# Tuning a minibinder against a bacterial N-acetylmuramidase

The target is a bacterial N-acetylmuramidase, an enzyme that cuts cell-wall peptidoglycan.

Target sequence: MADFNKAIEKTLINEGGYVNDPQDRGGETNFGISKRSYPNVDIKNLTVAGAKEIYKRDYWDRIRGDEIQSQRVAFSLFDTAVNMGVRTASKLIQQCVGTHPDGKIGNITLAAVNKEDEEKLLLRFTLAKVARYTYLAKTRATNRRYLLGWISRALEA

Starting binder: SKKKRLKKLLDKLLAKVDEMFEERRAEAKAKGGDFDDADDLAAVFGEDFFEDLIEEALKEADEFLNQ

Computed backbone of the complex, before any changes:
């Protein structure tokens, strides 16, 4: 079964530390946690432990990461949920495994994810992510600057 | 090589996505669609089009794996 501690270590490396870029619509961020998303959190003084709690509660547990057998699949889904939201990431993997894409990881979706060949699912999900990021870049000009970073991250799996 | 094959797969997918966008845009324009109208934009590039993009990506992945 997948291990949150392994997944969150990778995420924290990818997200970095405290940043307050006035050009960023999300406001100040720390460990990838933004003031816009968490207006009641003291972002500047957010600890690693506090960030891990947020990521586990609001992302990892919502995708039921502890019940996914493949660490690589669980991390890919978790990373995608952090980047584009839990509902959208869940719909993508549901399409990849052929279950109803309602954006909620239930028992049917979880069983289908765990039954699928790991390499097949990872490739299908990676290309689904690339298609999603391309769609966002083509439908909103403000998203175009992120496309190369998104594709690079999607291909790292 | 697998790396060269994967690069070709990605290039093929991106080209196909571009083609699908252009085809959908042309169809909407031929029907007199107004891309400045929010309802027309939602009808042209909404959820059904996005689902079609994902299905194309899955088709390309499957073809790659079966070679």
């Amino acid at each position: 079964m997948a291990d949150f501690n392994k997944a969150i270590e990778k995420t924290l490396i990818n997200e970095g530390g405290y940043v307050n870029d006035p050009q960023d619509r999300g406001g100040e961020t720390n460990f990838g946690i933004s003031k816009r998303s968490y207006p009641n959190v003291d972002i500047k003084n957010l600890t690693v432990a506090g960030a891990k709690e947020i990521y586990k509660r609001d992302y990892w547990d919502r995708i039921r990461g502890d019940e996914i057998q493949s660490q690589r699949v669980a991390f890919s889904l978790f990373d995608t949920a952090v980047n584009m939201g839990v509902r959208t990431a869940s719909k993508l993997i549901q399409q990849c495994v052929g279950t109803h894409p309602d954006g909620k990881i239930g028992n049917i979706t979880l069983a289908a994810v765990n039954k699928e060949d790991e390499e097949k699912l990872l490739l299908r999900f990676t290309l689904a992510k690339v298609a999603r990021y391309t769609y966002l870049a083509k439908t909103r000009a403000t998203n175009r600057r992120y496309l190369l970073g998104w594709i690079s991250r999607a291909l790292e799996a | 090589s697998k790396k060269k094959r994967l690069k070709k797969l990605l290039d093929k997918l991106l080209a196909k996505v571009d083609e699908m966008f252009e085809e959908r845009r042309a169809e909407a324009k031929a029907k007199g669609g107004d891309f400045d109208d929010a309802d027309d934009l939602a009808a042209v590039f909404g959820e059904d089009f996005f689902e079609d993009l994902i299905e194309e990506a899955l088709k390309e992945a499957d073809e790659f794996l079966n070679q």

The 67-residue binder lays its first and third helices against a helical face of the target. Its hydrophobic side chains cover target residues including L123, L127, V130 and Y135, while its D18, E47 and D62 form salt bridges with the target's K138, K91 and R124, respectively.

All structures and outcomes here come from comparing computed models, and none is measured. Each trial mutates the best design so far and is judged against it. Mutated residues are the binder's, and their contact partners are the target's.

## Trial 1: D to E at position 62

D62, on helix 3, forms a salt bridge with R124. The model suggests that changing it to E greatly loosens binding. No reliable pose emerges. The charge is unchanged, so the extra length may be the problem. D62 stays.

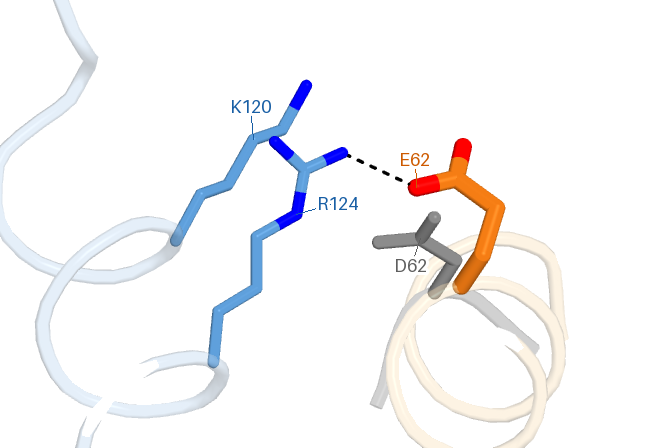
D to E at position 62 near target K120 and R124, with the old side chain gray, the new one orange and target residues blue. Only one of the repeated predictions is pictured each time, with dashes for its possible hydrogen bonds; only those that persist from model to model count as bonds in the text.

## Trial 2: I to T at position 54, A to P at position 57

On helix 3, I54 packs against L92, Q95 and A128, and A57 against L127. Were the binder to take on both mutations, the predicted result would be a large loss of binding. The model cannot place it confidently. Threonine adds polarity to a hydrophobic contact and proline disrupts helices, so either could be responsible. Both are dropped.

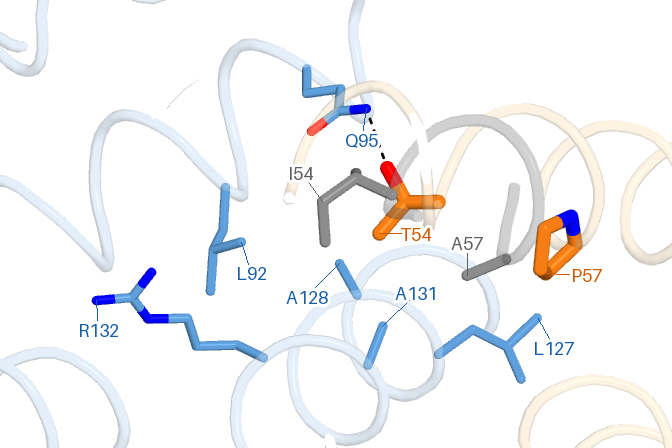
I to T at position 54 and A to P at position 57, with target L92, Q95, L127, A128 and R132.

## Trial 3: F to H at position 50

F50, on helix 3, rests against L92, R132 and Y135. The predicted effect of histidine on binding is favorable. H50 still packs against Y135 and hydrogen-bonds to R132, which binder I54 now touches too. A ring with a polar edge probably suits an arginine neighbor better. H50 is carried forward.

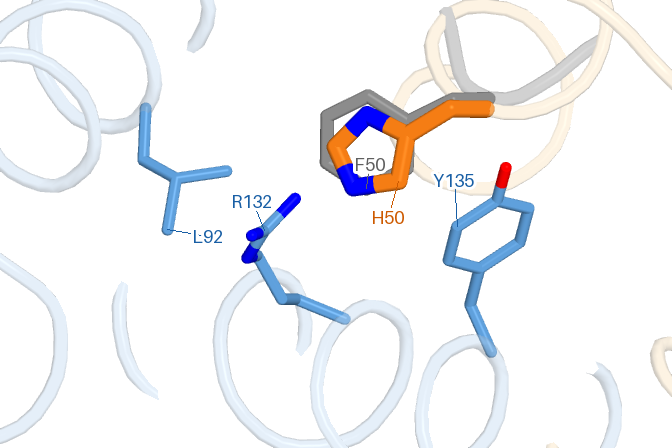
F to H at position 50, with target L92, R132 and Y135.

## Trial 4: L to R at position 14, A to G at position 42

L14, on helix 1, packs against T134, while A42, on helix 2, grazes Y135 and T139. The modeled complex suggests that the pair loosens binding. R14 finds no steady partner, and G42 remains marginal. Lost packing or a glycine-weakened helix could explain it. Neither is kept.

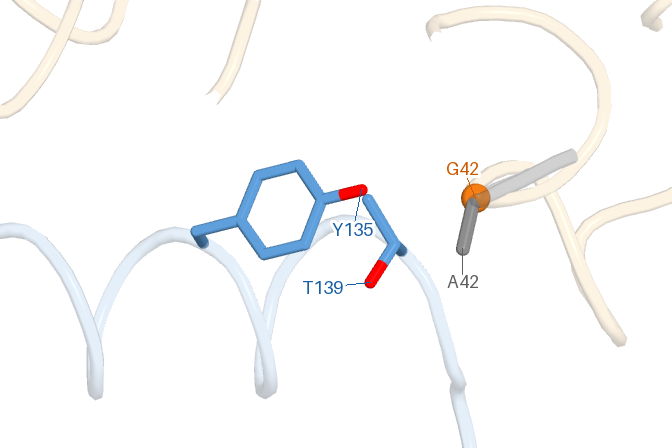
A to G at position 42, with target Y135 and T139.

## Trial 5: A to K at position 61

A61, on helix 3, nestles against L123, R124 and L127. With lysine there, the binder would be expected to bind far more weakly. No dependable pose is found. A long, positive side chain probably fits poorly between leucines and an arginine. A61 stays.

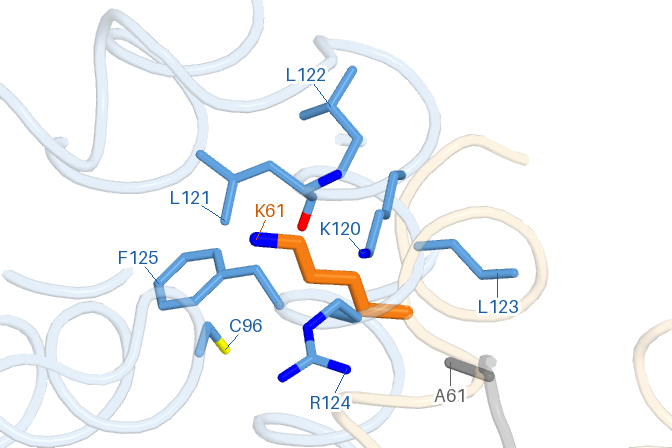
A to K at position 61, laid onto the earlier design's pose near target K120, L123 and R124.

## Trial 6: F to Y at position 45, L to I at position 58

Loop residue F45 has no steady contact in the current model, and L58, on helix 3, touches Q95, C96 and R124. Their combined effect on predicted binding is favorable.

Y45 packs against T139 and makes a backbone hydrogen bond to Y135, while I58 keeps leucine's partners. Binder E51 gains packing against Q95, and binder L41 loses its packing and backbone hydrogen bond with T139. A better-seated loop or a snugger helix may be responsible, but the mutations cannot be separated. Both are carried forward.

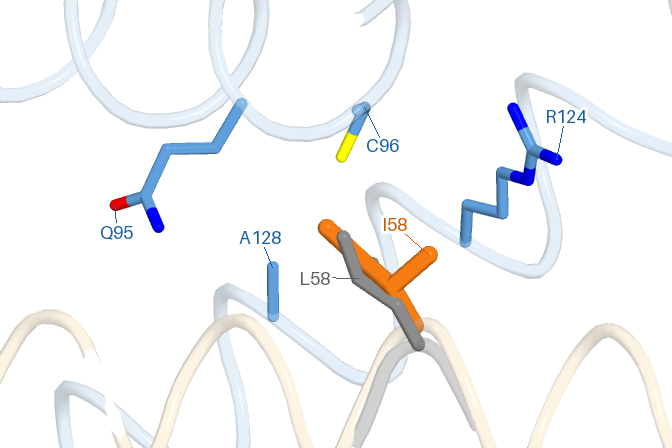
L to I at position 58, with target Q95, C96, R124 and A128.

## Trial 7: Y to W at position 45, E to H at position 47

Y45 contacts Y135 and T139, and E47, on helix 3, pairs with K91. The model suggests that these mutations loosen binding. W45 keeps its contacts and adds packing against Y135, but H47 loses the salt bridge. That loss is a plausible cause, though tryptophan's bulk may contribute. Both are dropped.

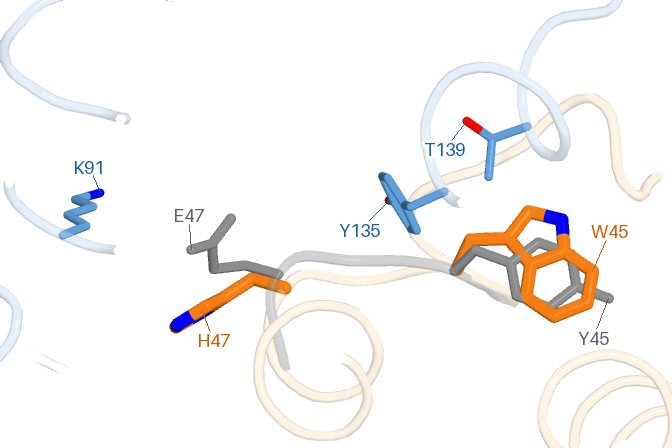
Y to W at position 45 and E to H at position 47, with target K91, Y135 and T139.

## Trial 8: L to M at position 13

L13, on helix 1, lies against L127 and V130. Were it methionine, predicted binding would be about the same. M13 keeps these partners, suggesting that either hydrophobic chain serves. L13 stays.

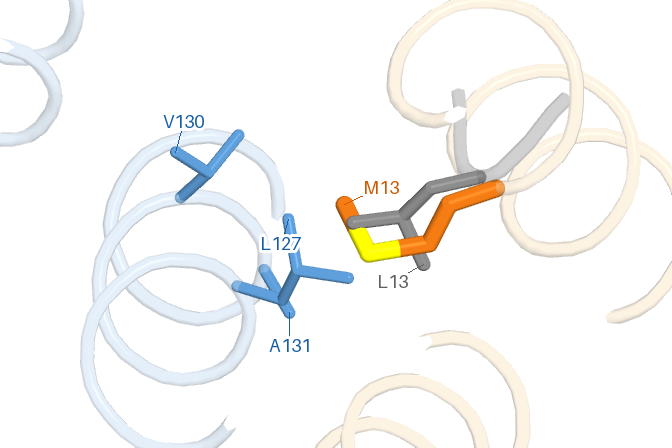
L to M at position 13, with target L127, V130 and A131.

## Trial 9: E to L at position 60

E60, on helix 3, only brushes L127. The computed effect of leucine on binding is neutral. L60 is just as peripheral, so its hydrophobicity probably goes unused. E60 stays.

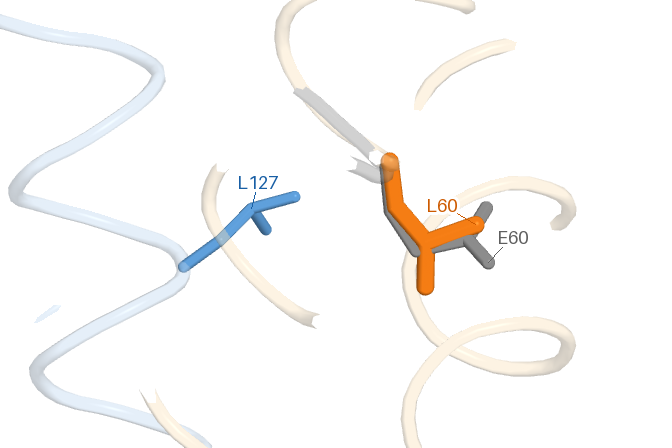
E to L at position 60, with target L127.

## Trial 10: L to F at position 6, D to Y at position 18

On helix 1, L6 has no steady contact and D18 pairs with K138. The modeled complex suggests little change in binding from the pair. F6 reaches L123 and L155, and Y18 packs against T134 and K138. New packing may offset the lost salt bridge. Neither is kept.

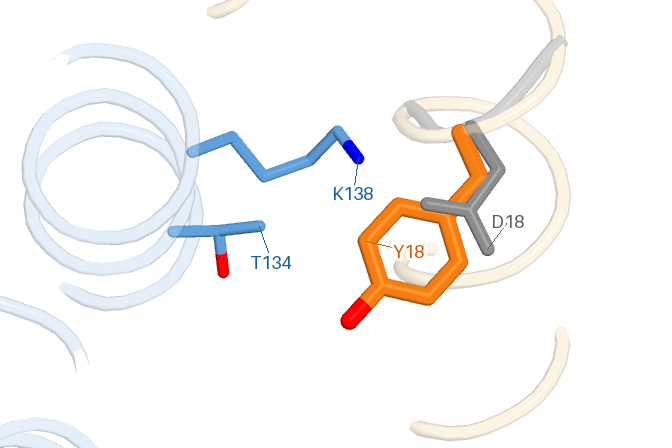
D to Y at position 18, with target T134 and K138.

## Trial 11: E to T at position 51

E51, on helix 3, meets Q95 through packing and a backbone hydrogen bond. With threonine, no real change in binding would be expected. T51 keeps only the hydrogen bond, so the packing seems dispensable. E51 stays.

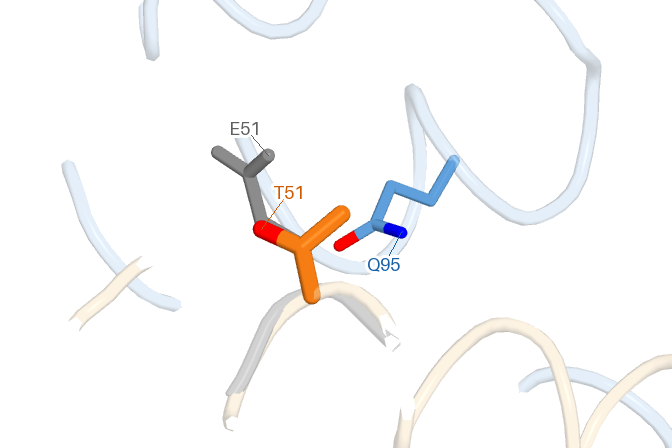
E to T at position 51, with target Q95.

## Trial 12: E to Q at position 51, A to V at position 61

E51 contacts Q95, and A61 sits against L123, R124 and L127. The pair's predicted effect on binding is neutral. All these contacts persist. Position 61 apparently has room for a compact hydrophobic group, though not for lysine. Neither is kept.

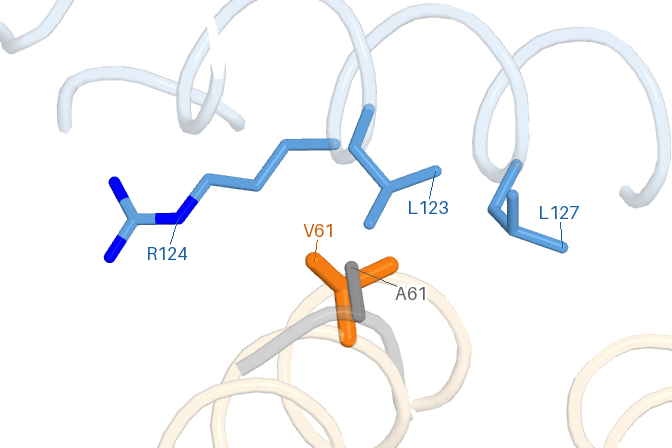
A to V at position 61, with target L123, R124 and L127.

## Trial 13: F to L at position 21, I to V at position 54

F21, on helix 1, covers Y135, K138 and T139, while I54 touches L92, Q95 and A128. The model suggests that shrinking both greatly loosens binding.

V54 keeps its partners, but L21 no longer reaches T139. Binder Y45 loses its hydrogen bond to Y135 and binder L10 leaves L155, although binder V17 and D18 gain packing against A131 and K138, respectively. The phenyl ring may help seat the nearby loop. Both mutations are dropped.

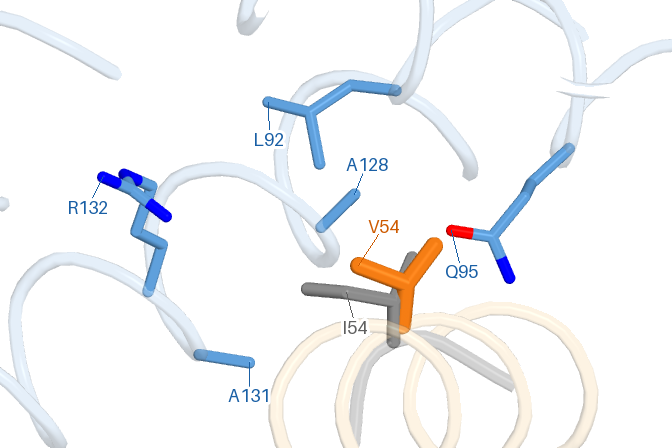
I to V at position 54, with target L92, Q95, A128 and R132.

## Trial 14: I to V at position 54, L to A at position 65

I54 touches L92, Q95 and A128, and L65, ending helix 3, touches K120 and L123. Were both shortened, predicted binding would hardly change. V54 loses A128 and A65 disengages. Binder L9 also leaves L123, and binder H50 loses its hydrogen bond to R132. The contacts do not explain this tolerance. Neither is kept.

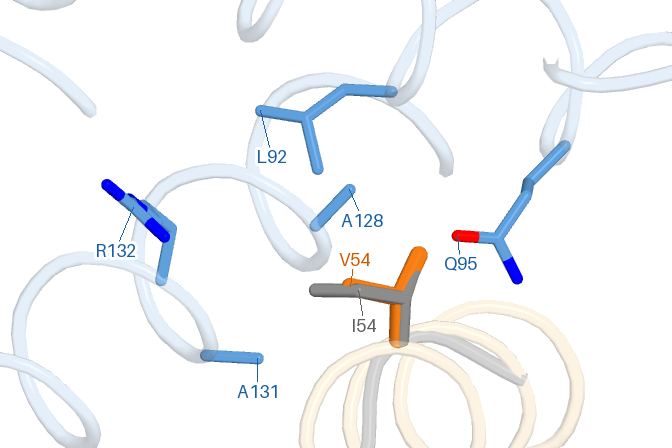
I to V at position 54, with target L92, Q95, A128 and R132.

## Trial 15: I to V at position 54

Now I54, against L92, Q95 and A128, changes alone. The computed effect on binding is neutral. The A128 contact and binder H50's hydrogen bond disappear, so neither seems essential. This points to F to L at position 21, alone or in combination, as the problem in trial 13. I54 stays.

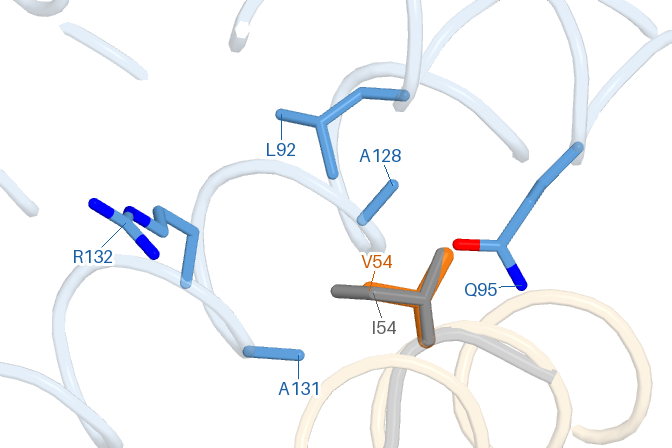
I to V at position 54, with target L92, Q95, A128 and R132.

## Trial 16: L to M at position 53

L53, on helix 3, leans on Y135. The modeled complex suggests that methionine leaves binding essentially unchanged. M53 also reaches A131, and binder Y45 gains packing against Y135, but these additions seem to matter little. L53 stays.

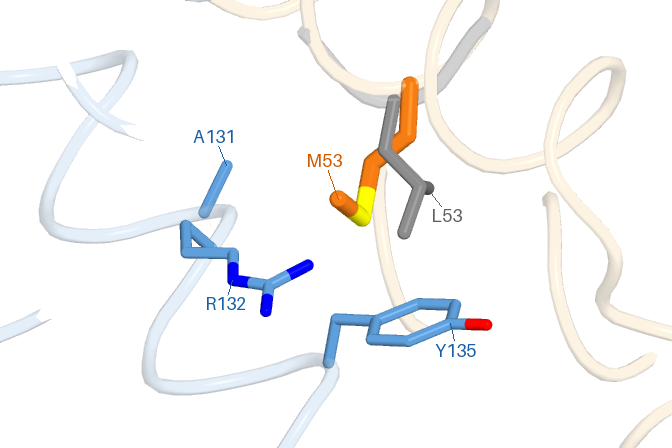
L to M at position 53, with target A131, R132 and Y135.

## Trial 17: H to Y at position 50, E to R at position 55

H50 packs against Y135 and R132, hydrogen-bonding to the latter, and E55, on helix 3, hydrogen-bonds to Q95. With both mutations, the binder would be expected to bind about as well. Y50 reproduces histidine's contacts, consistent with a preference for polar rings. R55 only grazes Q95, binder E51 loses Q95, and binder L10 loses L155. Neither mutation is kept.

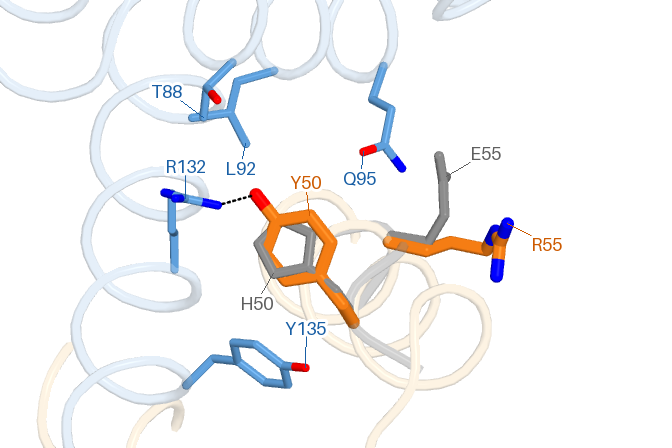
H to Y at position 50 and E to R at position 55, with target L92, Q95, R132 and Y135.

## Trial 18: E to Q at position 55

E55 hydrogen-bonds to Q95. The predicted effect of glutamine on binding is neutral. Q55 makes only glancing contact, so that bond probably contributes little. E55 stays.

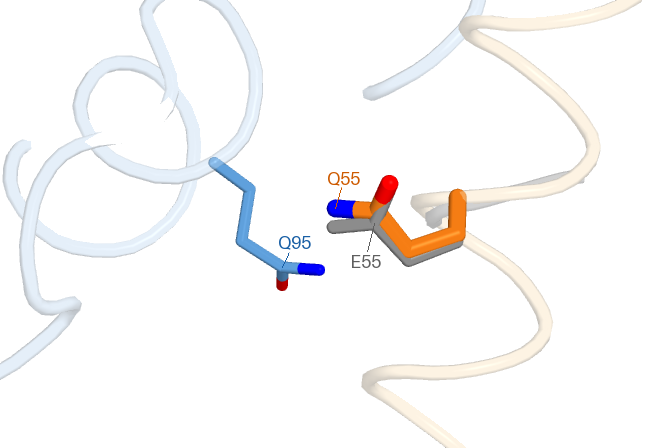
E to Q at position 55, with target Q95.

## Trial 19: K to A at position 8, I to V at position 54

K8, on helix 1, has no steady contact, while I54 meets L92, Q95 and A128. The model suggests that the pair leaves binding much the same. A8 stays off the interface and V54 keeps its partners, though binder H50 again loses its hydrogen bond. Valine seems sufficient here. Neither is kept.

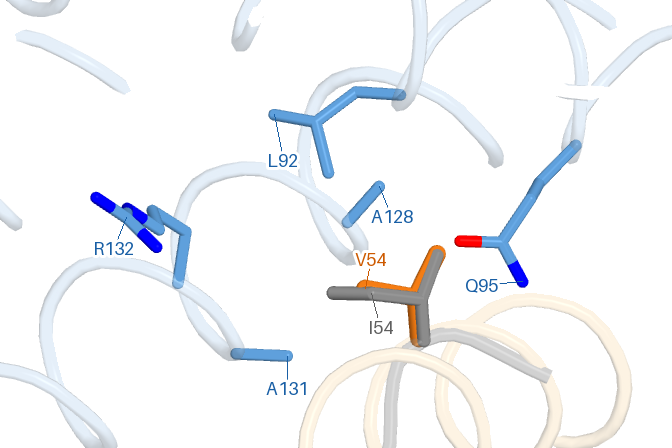
I to V at position 54, with target L92, Q95, A128 and R132.

## What the target wants

The best design comes from trial 6 and carries Y45, H50 and I58. Its modeled interface is confident, and its predicted binding is far better than the starting design's.

Final binder: SKKKRLKKLLDKLLAKVDEMFEERRAEAKAKGGDFDDADDLAAVYGEDFHEDLIEEAIKEADEFLNQ

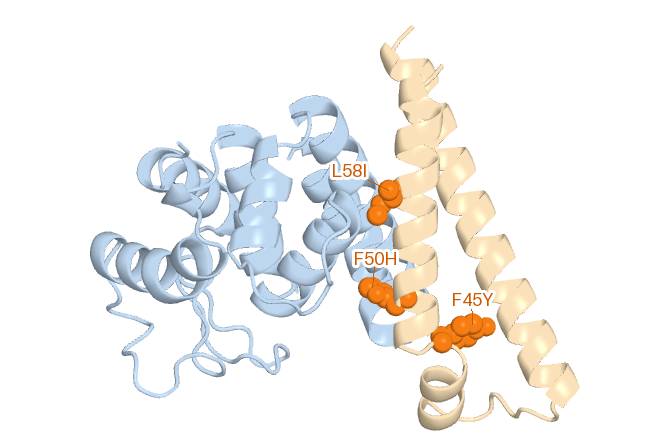
The final complex, with the target pale blue, the binder pale orange and side chains that differ from the start as orange spheres.

The predictions favor a hydrophobic core, with binder positions 13, 54, 57, 58 and 61 covering the target's L92, C96, L123, L127 and V130. Position 54 accepts I or V, and position 61 accepts A or V. Around target Y135, they favor F21 and a polar ring at position 50 beside target R132, with Y45 and I58 supported only as a pair. They also favor the short acid D62 opposite target R124 and, less certainly, E47 opposite target K91.

Binder positions 51, 55 and 60 look forgiving, and extra contacts alone promise little. The clearest things to avoid are glutamate at 62 and lysine at 61. Proline at 57, threonine at 54, leucine at 21, arginine at 14, glycine at 42, tryptophan at 45 and histidine at 47 are also suspect, though each is tested only alongside another mutation.